A nanobody against a Bacillales universal stress protein

The starting design is a 113-residue nanobody (VHH) that lies across helices and a neighbouring strand of its target, a universal stress protein family member from Bacillales. All structures and binding effects described here are computed rather than measured.

Target sequence: MFSKIILAADGSDHSVRAAKKALELARISESPAIELLHVVSGSTSKTDVLHHGDSDSATRKRLKELEPIVNMIEAENIPVSIEMITASSNVAESIIKHVNDVHPDVLVLGSRGLSSVQTMVLGSVSHKVMKYVKAPVMMVK

Starting design: QVQLQESGGGLVQPGGSLRLSCAASGTRISFSNMGWYRQAPGKERELVASISILGKTKYAESVEGRFTISRDNVKNTLYLQMNSLKPEDTAMYYCRDTNRSSWGQGTQVTVSS

A model of the two together, with the target as the first chain:
Amino acid sequence: MFSKIILAADGSDHSVRAAKKALELARISESPAIELLHVVSGSTSKTDVLHHGDSDSATRKRLKELEPIVNMIEAENIPVSIEMITASSNVAESIIKHVNDVHPDVLVLGSRGLSSVQTMVLGSVSHKVMKYVKAPVMMVK
Amino acid sequence: QVQLQESGGGLVQPGGSLRLSCAASGTRISFSNMGWYRQAPGKERELVASISILGKTKYAESVEGRFTISRDNVKNTLYLQMNSLKPEDTAMYYCRDTNRSSWGQGTQVTVSS
Repeated sequence: MFSKIILAADGSDHSVRAAKKALELARISESPAIELLHVVSGSTSKTDVLHHGDSDSATRKRLKELEPIVNMIEAENIPVSIEMITASSNVAESIIKHVNDVHPDVLVLGSRGLSSVQTMVLGSVSHKVMKYVKAPVMMVK
Repeated sequence: QVQLQESGGGLVQPGGSLRLSCAASGTRISFSNMGWYRQAPGKERELVASISILGKTKYAESVEGRFTISRDNVKNTLYLQMNSLKPEDTAMYYCRDTNRSSWGQGTQVTVSS
């Protein structure tokens, strides 16, 4: 049923709770796979990617931030991948475009599970995502 | 777009060795569970080896101890070192991001006298 799951995550406690629910959905699926969607913002994230490309140092930094959630998923032998998107001026639009292009069975997100949105009013990004994402959305508080 | 290009196959005698490579673009192999699969004529594709994001490896029983999966995150390349090859290892070998439907074109491995 929920074979293709996108989990929006930044490694925070909110993302961990969302990850636990994504795992519950995966357990009832026959061939589950989880994509960890990690949104990076601003100049720091672009600088790391642009200056290093796909270098080991940039990769290690991003993996370390997500490692607790990756470990939770891998411990259950569920396939996991990391998708990193750079938010330009509109975080919500970047998320909506990606999710609608992927066509997952469900998008799981926590109230503050997107690293770039911790400095924003929570409702504005979540509201747009819930309004314009075509897949089912599970918000985990 | 994700692109996977396998190479390194060929004809080898029993007991020989080959190293397969899978060059990836459009994705980072360190961000995915990656696997090698093989398909012999008339058979279904089977998982040969996989490596997780955190580096956990799995092997089919038929190849355990003889094959080694590894990756080079700088070159964004997945490898399969195949030692002590047997005629039963003859197949088309594919790399794959196991969390996506992306497949390479494959590279033929033929083990015969």

Residues are numbered sequentially along each chain, not by an antibody scheme. In the binder's CDR1, Phe31 rests against target Thr59, Leu63, Ile82 and Met84, and its backbone hydrogen-bonds to that of Ile82. In CDR2, Ser52, Ile53 and Leu54 gather around target Glu74 and Val70. In CDR3, Asn99 lies along target Pro79 to Ser81, and Arg100 forms a salt bridge with target Glu83. Every mutation is in the binder, and each candidate is compared with its parent, the best design so far.

1. Could Ser52 to His and Lys58 to Asn give the binder a tighter hold? No, the predicted hold is far looser. In the parent, Ser52 hydrogen-bonds to target Glu74, while Lys58 only grazes target Asn77. The candidate cannot be placed reliably, so its contacts are unknown. A histidine ring may be too bulky beside Glu74, though either mutation could be responsible. The starting design remains the parent.

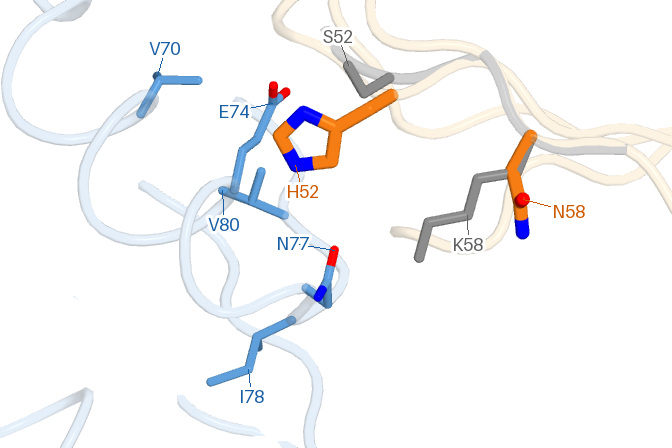
Ser52 to His and Lys58 to Asn are laid onto the parent's pose, with old side chains gray, new ones orange, and target residues, including Glu74 and Asn77, blue. The close-ups each come from a single predicted structure, whose polar contacts are dashed; the discussion ignores those that don't recur across predictions.

2. What would you expect from Ser30 to Glu and Lys56 to Arg? Expect stronger binding, probably. Both old side chains only brush the target. Glu30 now forms a salt bridge with target Arg60, while Arg56 hydrogen-bonds to target Asn71 and lies against Glu74 in a salt bridge. Arginine's broad guanidinium group plausibly spans these helix neighbours better than lysine's single amine, but the gain belongs to the pair. Both mutations are carried forward.

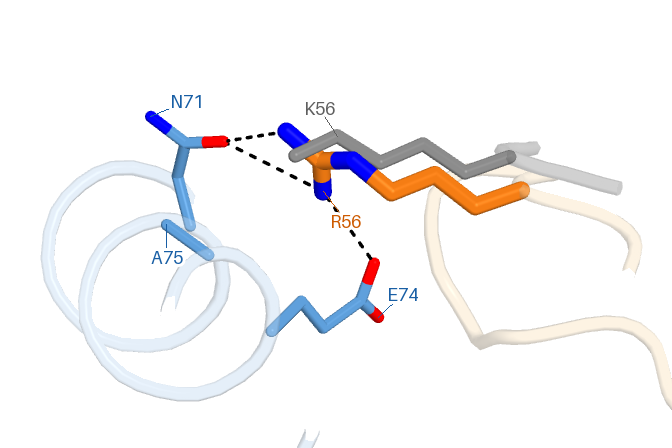
Lys56 to Arg is shown with target Asn71, Glu74 and Ala75.

3. Compared with the parent, does the version with Arg28 to Lys and Ser52 to Asn have improved binding? No, predicted binding declines sharply. Arg28 only skims target Asp56 and Thr59 in this parent, whereas Ser52 sits against target Glu74 and hydrogen-bonds to it. No dependable bound structure emerges. Crowding at position 52 is again a reasonable suspicion, and the parent stays.

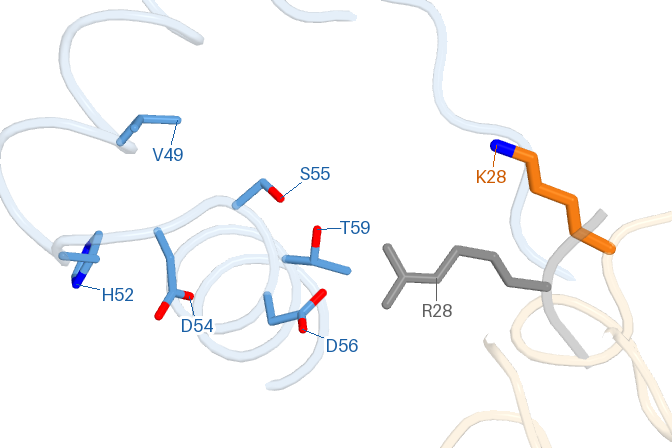
Arg28 to Lys is shown near target Asp54, Asp56 and Thr59.

4. How would you characterise the impact of Glu30 to Gly and Arg56 to Gly on the bound state? The modelled bound state is destabilised. Gly30 gives up the salt bridge to target Arg60, and Gly56 keeps none of the arginine's links to target Asn71 and Glu74. Binder Asn33 also loses its contacts with target Pro79 and Val80. Lost charge pairing and floppier loops could both contribute. Neither mutation is kept.

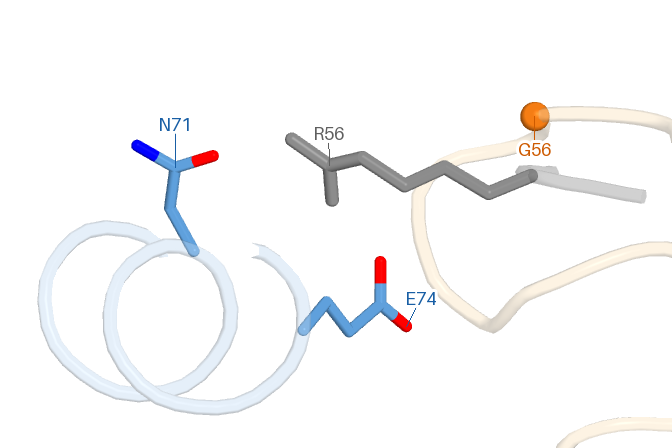
Arg56 to Gly is shown with target Asn71 and Glu74.

5. Will the target be bound less tightly after Ser52 to Gly and Arg100 to Asn? No, it is predicted to be bound about equally tightly. Position 52 loses its hydrogen bond to target Glu74, and position 100 its salt bridge to target Glu83. New hydrogen bonds may compensate, running from binder Asn33 to target Glu74 and the Val80 backbone, and from binder Lys58 to target Asn77. The parent is retained.

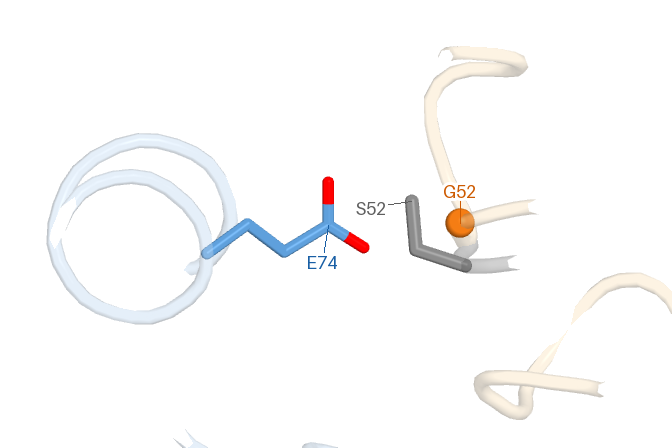
Ser52 to Gly is shown beside target Glu74.

6. How does the candidate with Ser52 to Thr and Ile53 to Val compare with the parent in affinity? It is predicted to outperform the parent. Thr52 preserves the hydrogen bond to target Glu74. Val53 still meets target Val70 and Val80 but no longer reaches Ser81 or Ile82, while binder Thr98 and Asn99 gain packing against target Pro79 and Val80, respectively. These compact, branched side chains may let the neighbouring loop settle better. Both mutations enter the parent.

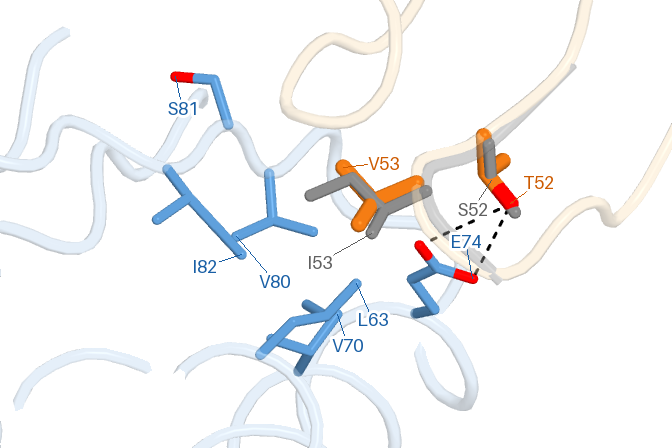
Ile53 to Val and Ser52 to Thr are shown with target Val70, Glu74, Val80 and Ile82.

7. Could Phe31 to Thr and Val53 to Ala tighten the binder's hold? No, the computed hold is much looser. The parent's Phe31 covers the largely nonpolar patch around target Leu63, Ile82 and Met84, and its Val53 covers target Val70 and Val80. The candidate finds no convincing position on the target, perhaps because shrinking both side chains leaves too little hydrophobic surface to bury. The parent stands.

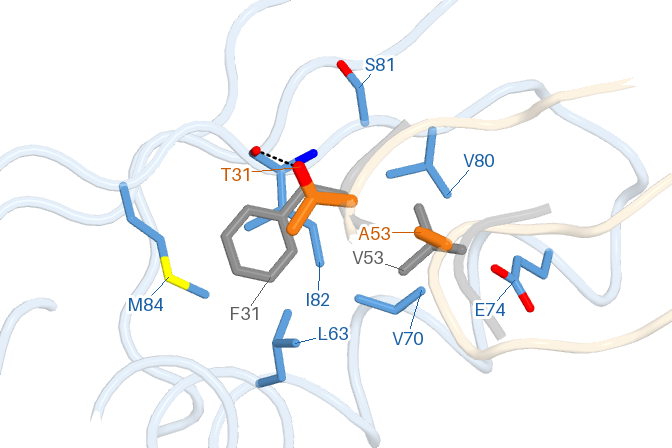
Phe31 to Thr and Val53 to Ala are shown with target Leu63, Val70, Val80, Ile82 and Met84.

8. What would you expect if Ser32 to Tyr and Asn99 to Asp were applied? Much weaker binding is expected. Tyr32 improves on serine's faint contacts, resting on target Ser81 and hydrogen-bonding to Glu83. Asp99, however, loses asparagine's hydrogen bonds to the backbone of target Ile34 and Pro79, and nearly all its packing. Aspartate lacks the amide's hydrogen-bond donor and is costly to bury, which may outweigh anything tyrosine adds. Both mutations are dropped.

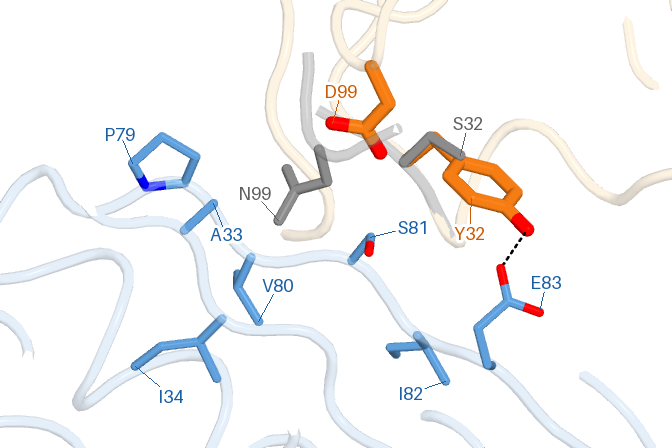
Asn99 to Asp and Ser32 to Tyr are shown with target Ile34, Pro79, Ser81 and Glu83.

9. Does the version with Phe31 to Asp and Val53 to Trp bind better than the parent? No, predicted binding falls steeply. The parent's residues both sit on hydrophobic surface, around target Ile82 and Val70, and the candidate yields no trustworthy complex to compare. A charge on that surface and a large ring in valine's place are both plausible causes. The parent is unchanged.

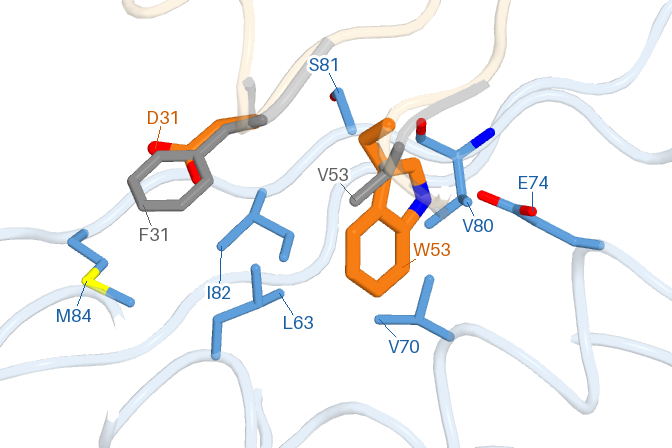
Phe31 to Asp and Val53 to Trp are laid onto the parent's pose near target Leu63, Val70, Val80 and Ile82.

10. What impact do Val53 to Ile and Arg56 to Lys have on the bound state? It is predicted to be destabilised. Ile53 reaches target Ser81 and Ile82 again, but binder Asn33 and Thr98 lose their packing against target Pro79. Lys56 hydrogen-bonds to target Asn77 in place of arginine's links to Asn71 and Glu74, which suggests that positive charge alone does not secure them. Neither reversion is kept.

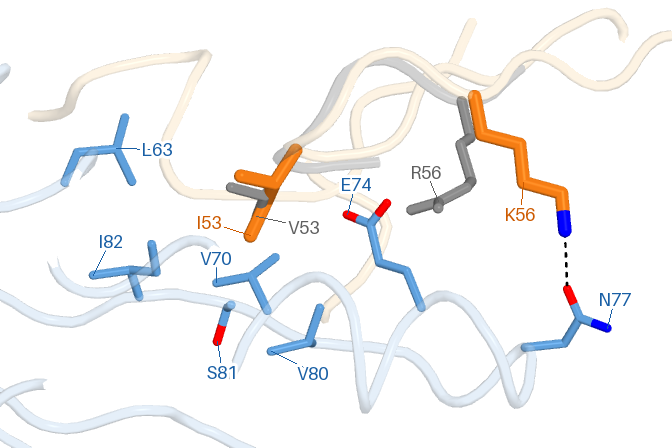
Val53 to Ile and Arg56 to Lys are shown with target Val70, Glu74, Asn77 and Ile82.

11. Will the target be held less tightly after Asn33 to Leu and Val53 to Arg? Yes, far less tightly, according to the prediction. In the parent, Asn33 touches target Pro79 and Val53 nestles against target Val70 and Val80. The candidate's placement is too uncertain to read, but a long, charged arginine seems poorly suited to those valines. The parent carries on.

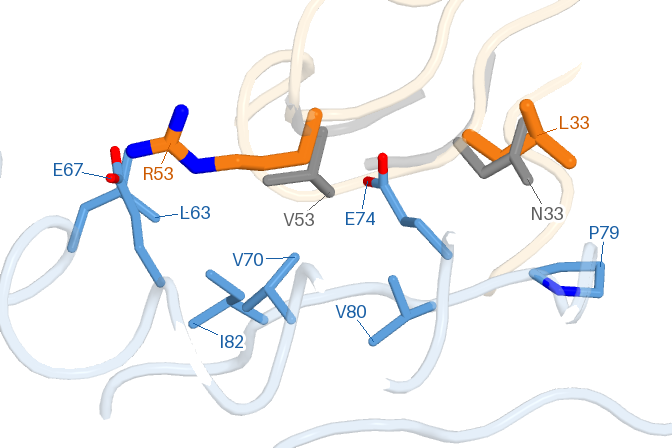
Val53 to Arg and Asn33 to Leu are laid onto the parent's pose near target Val70, Glu74, Pro79 and Val80.

12. How does affinity with Val53 to Met and Asn99 to Met compare with the parent's? The predicted affinity falls short. Both methionines touch more of the target, Met53 adding target Ser81 and Ile82, and Met99 packing against target Ala33 and Ile34. Yet position 99 loses its hydrogen bonds to the target backbone, and binder Arg100 its salt bridge to target Glu83. Wider packing apparently does not repay these losses, and the parent stays.

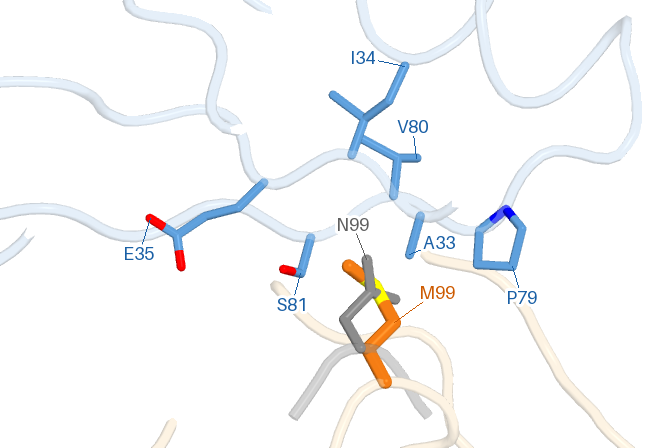
Asn99 to Met is shown with target Ala33, Ile34, Pro79, Val80 and Ser81.

13. Could Asn33 to His and Ser101 to Asp give the binder a firmer hold? Yes, the predicted hold is tighter. His33 rests on target Pro79 as asparagine does, and position 101 makes no lasting target contact in either form. Binder Asn99 trades its hydrogen bond to the backbone of target Pro79 for one to target Ser81. These contacts do not clearly explain the gain. Both mutations are carried forward.

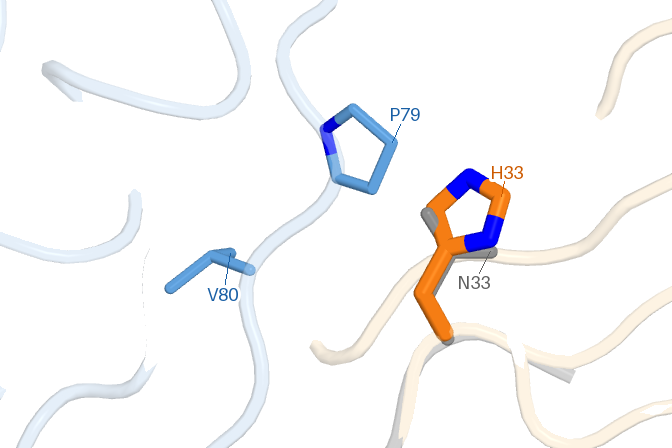
Asn33 to His is shown with target Pro79 and Val80.

14. What would you expect of Phe31 to Trp together with Leu54 to Val? Expect far weaker binding. Trp31 keeps the same target partners as phenylalanine. Val54 stays on target Glu74 but lacks leucine's reach to Glu67, Val70 and Asn71, and binder Arg56 loses its hydrogen bond to target Asn71. Poorer coverage of this helix is a likely cause, although a cost from tryptophan's bulk cannot be excluded. The parent is retained.

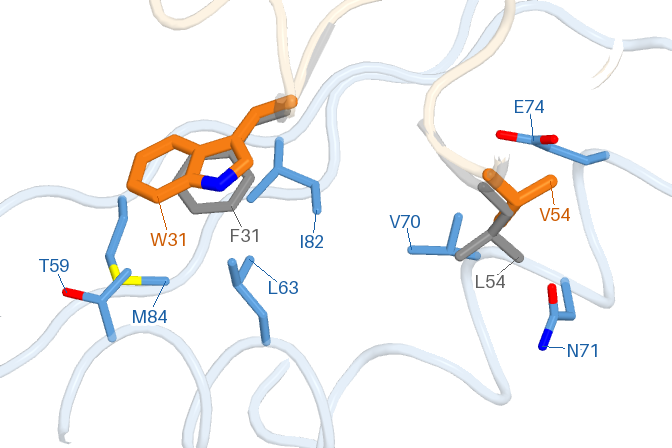
Phe31 to Trp and Leu54 to Val are shown with target Leu63, Val70, Asn71, Glu74 and Ile82.

15. Against the parent, is binding improved by Arg28 to Ile and Phe31 to Leu? No, predicted binding is on a par. Ile28 gives up a salt bridge to target Asp56, while Leu31 retains phenylalanine's packing partners and its backbone hydrogen bond to target Ile82. This suggests that the salt bridge is dispensable and that position 31 need not be aromatic. Neither mutation is adopted.

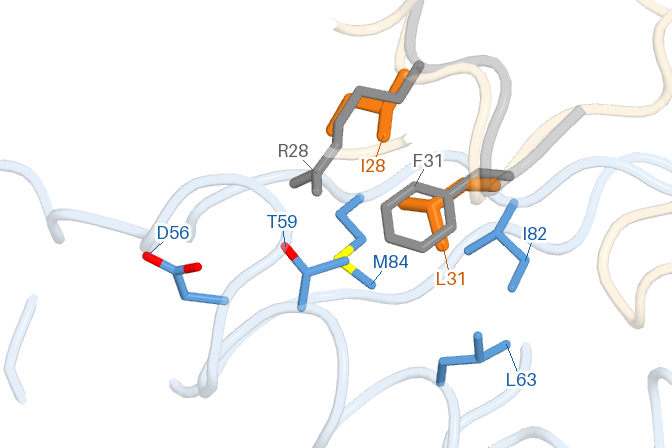
Phe31 to Leu and Arg28 to Ile are shown with target Asp56, Thr59, Leu63, Ile82 and Met84.

16. How would you characterise the effect of His33 to Gly and Thr52 to Ser on the bound state? The modelled complex is greatly destabilised. Gly33 loses the packing against target Pro79, and Ser52 still hydrogen-bonds to target Glu74 but no longer packs against it. Binder Asn99 also loses its hydrogen bonds to target Ile34 and Ser81. Since earlier parents accommodate Ser52, glycine is the likelier cause, though it is not tested alone. The parent stands.

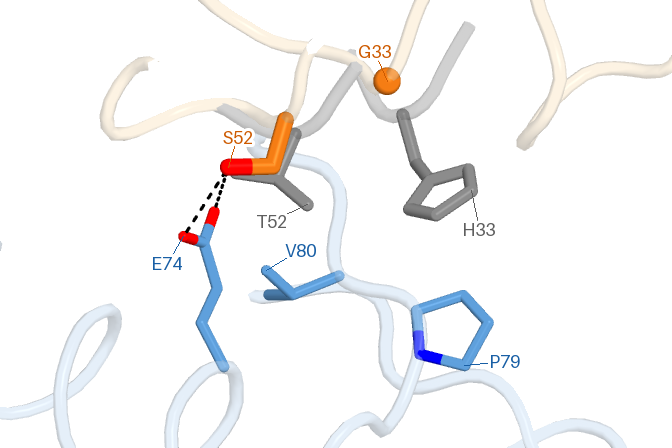
Thr52 to Ser and His33 to Gly are shown with target Glu74, Pro79 and Val80.

The best design overall is candidate 13, which is predicted to bind far better than the start. It carries Ser30 to Glu, Asn33 to His, Ser52 to Thr, Ile53 to Val, Lys56 to Arg and Ser101 to Asp, and its interface is modelled with confidence.

Final design: QVQLQESGGGLVQPGGSLRLSCAASGTRIEFSHMGWYRQAPGKERELVASITVLGRTKYAESVEGRFTISRDNVKNTLYLQMNSLKPEDTAMYYCRDTNRDSWGQGTQVTVSS

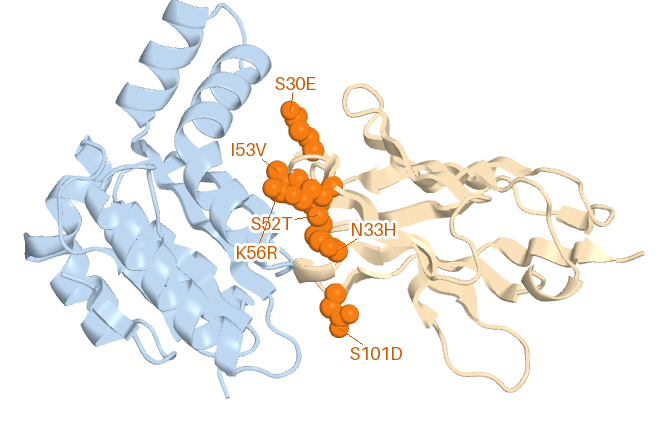
The whole final complex shows the target in pale blue and the binder in pale orange, with side chains that differ from the start as orange spheres.

What does this target want from a binder? The mutations all come in pairs, so preferences at single positions are inferences. The predictions favor a CDR2 built around target Glu74, with a small hydroxyl-bearing residue such as threonine at 52, backbone hydrogen bonds from 53 and 54, and arginine at 56 to link Glu74 with target Asn71. They also favor well-sized hydrophobic side chains: phenylalanine or leucine at binder position 31 over target Leu63, Ile82 and Met84, a compact valine at 53 against target Val70, and leucine at 54 to reach along the helix.

Along the target's strand and adjoining loop, the predictions favor binder His33 and Thr98 against target Pro79, and a neutral amide at 99 that hydrogen-bonds to target Ser81 and the Ile34 backbone. The outlying salt bridges look less essential: those from binder Arg28 and Arg100 are each lost in a candidate that scores about the same, and the one from Glu30 is not among the final design's main contacts.

The predictions disfavor candidates with histidine or asparagine at binder position 52, small polar or charged residues at 31, and a tiny, bulky or charged residue at 53. The same goes for a shortened side chain at 54, glycine at 33, and the loss of Arg56 or Asn99. Touching more of this target does not by itself improve predicted binding, particularly when hydrogen bonds are given up in exchange.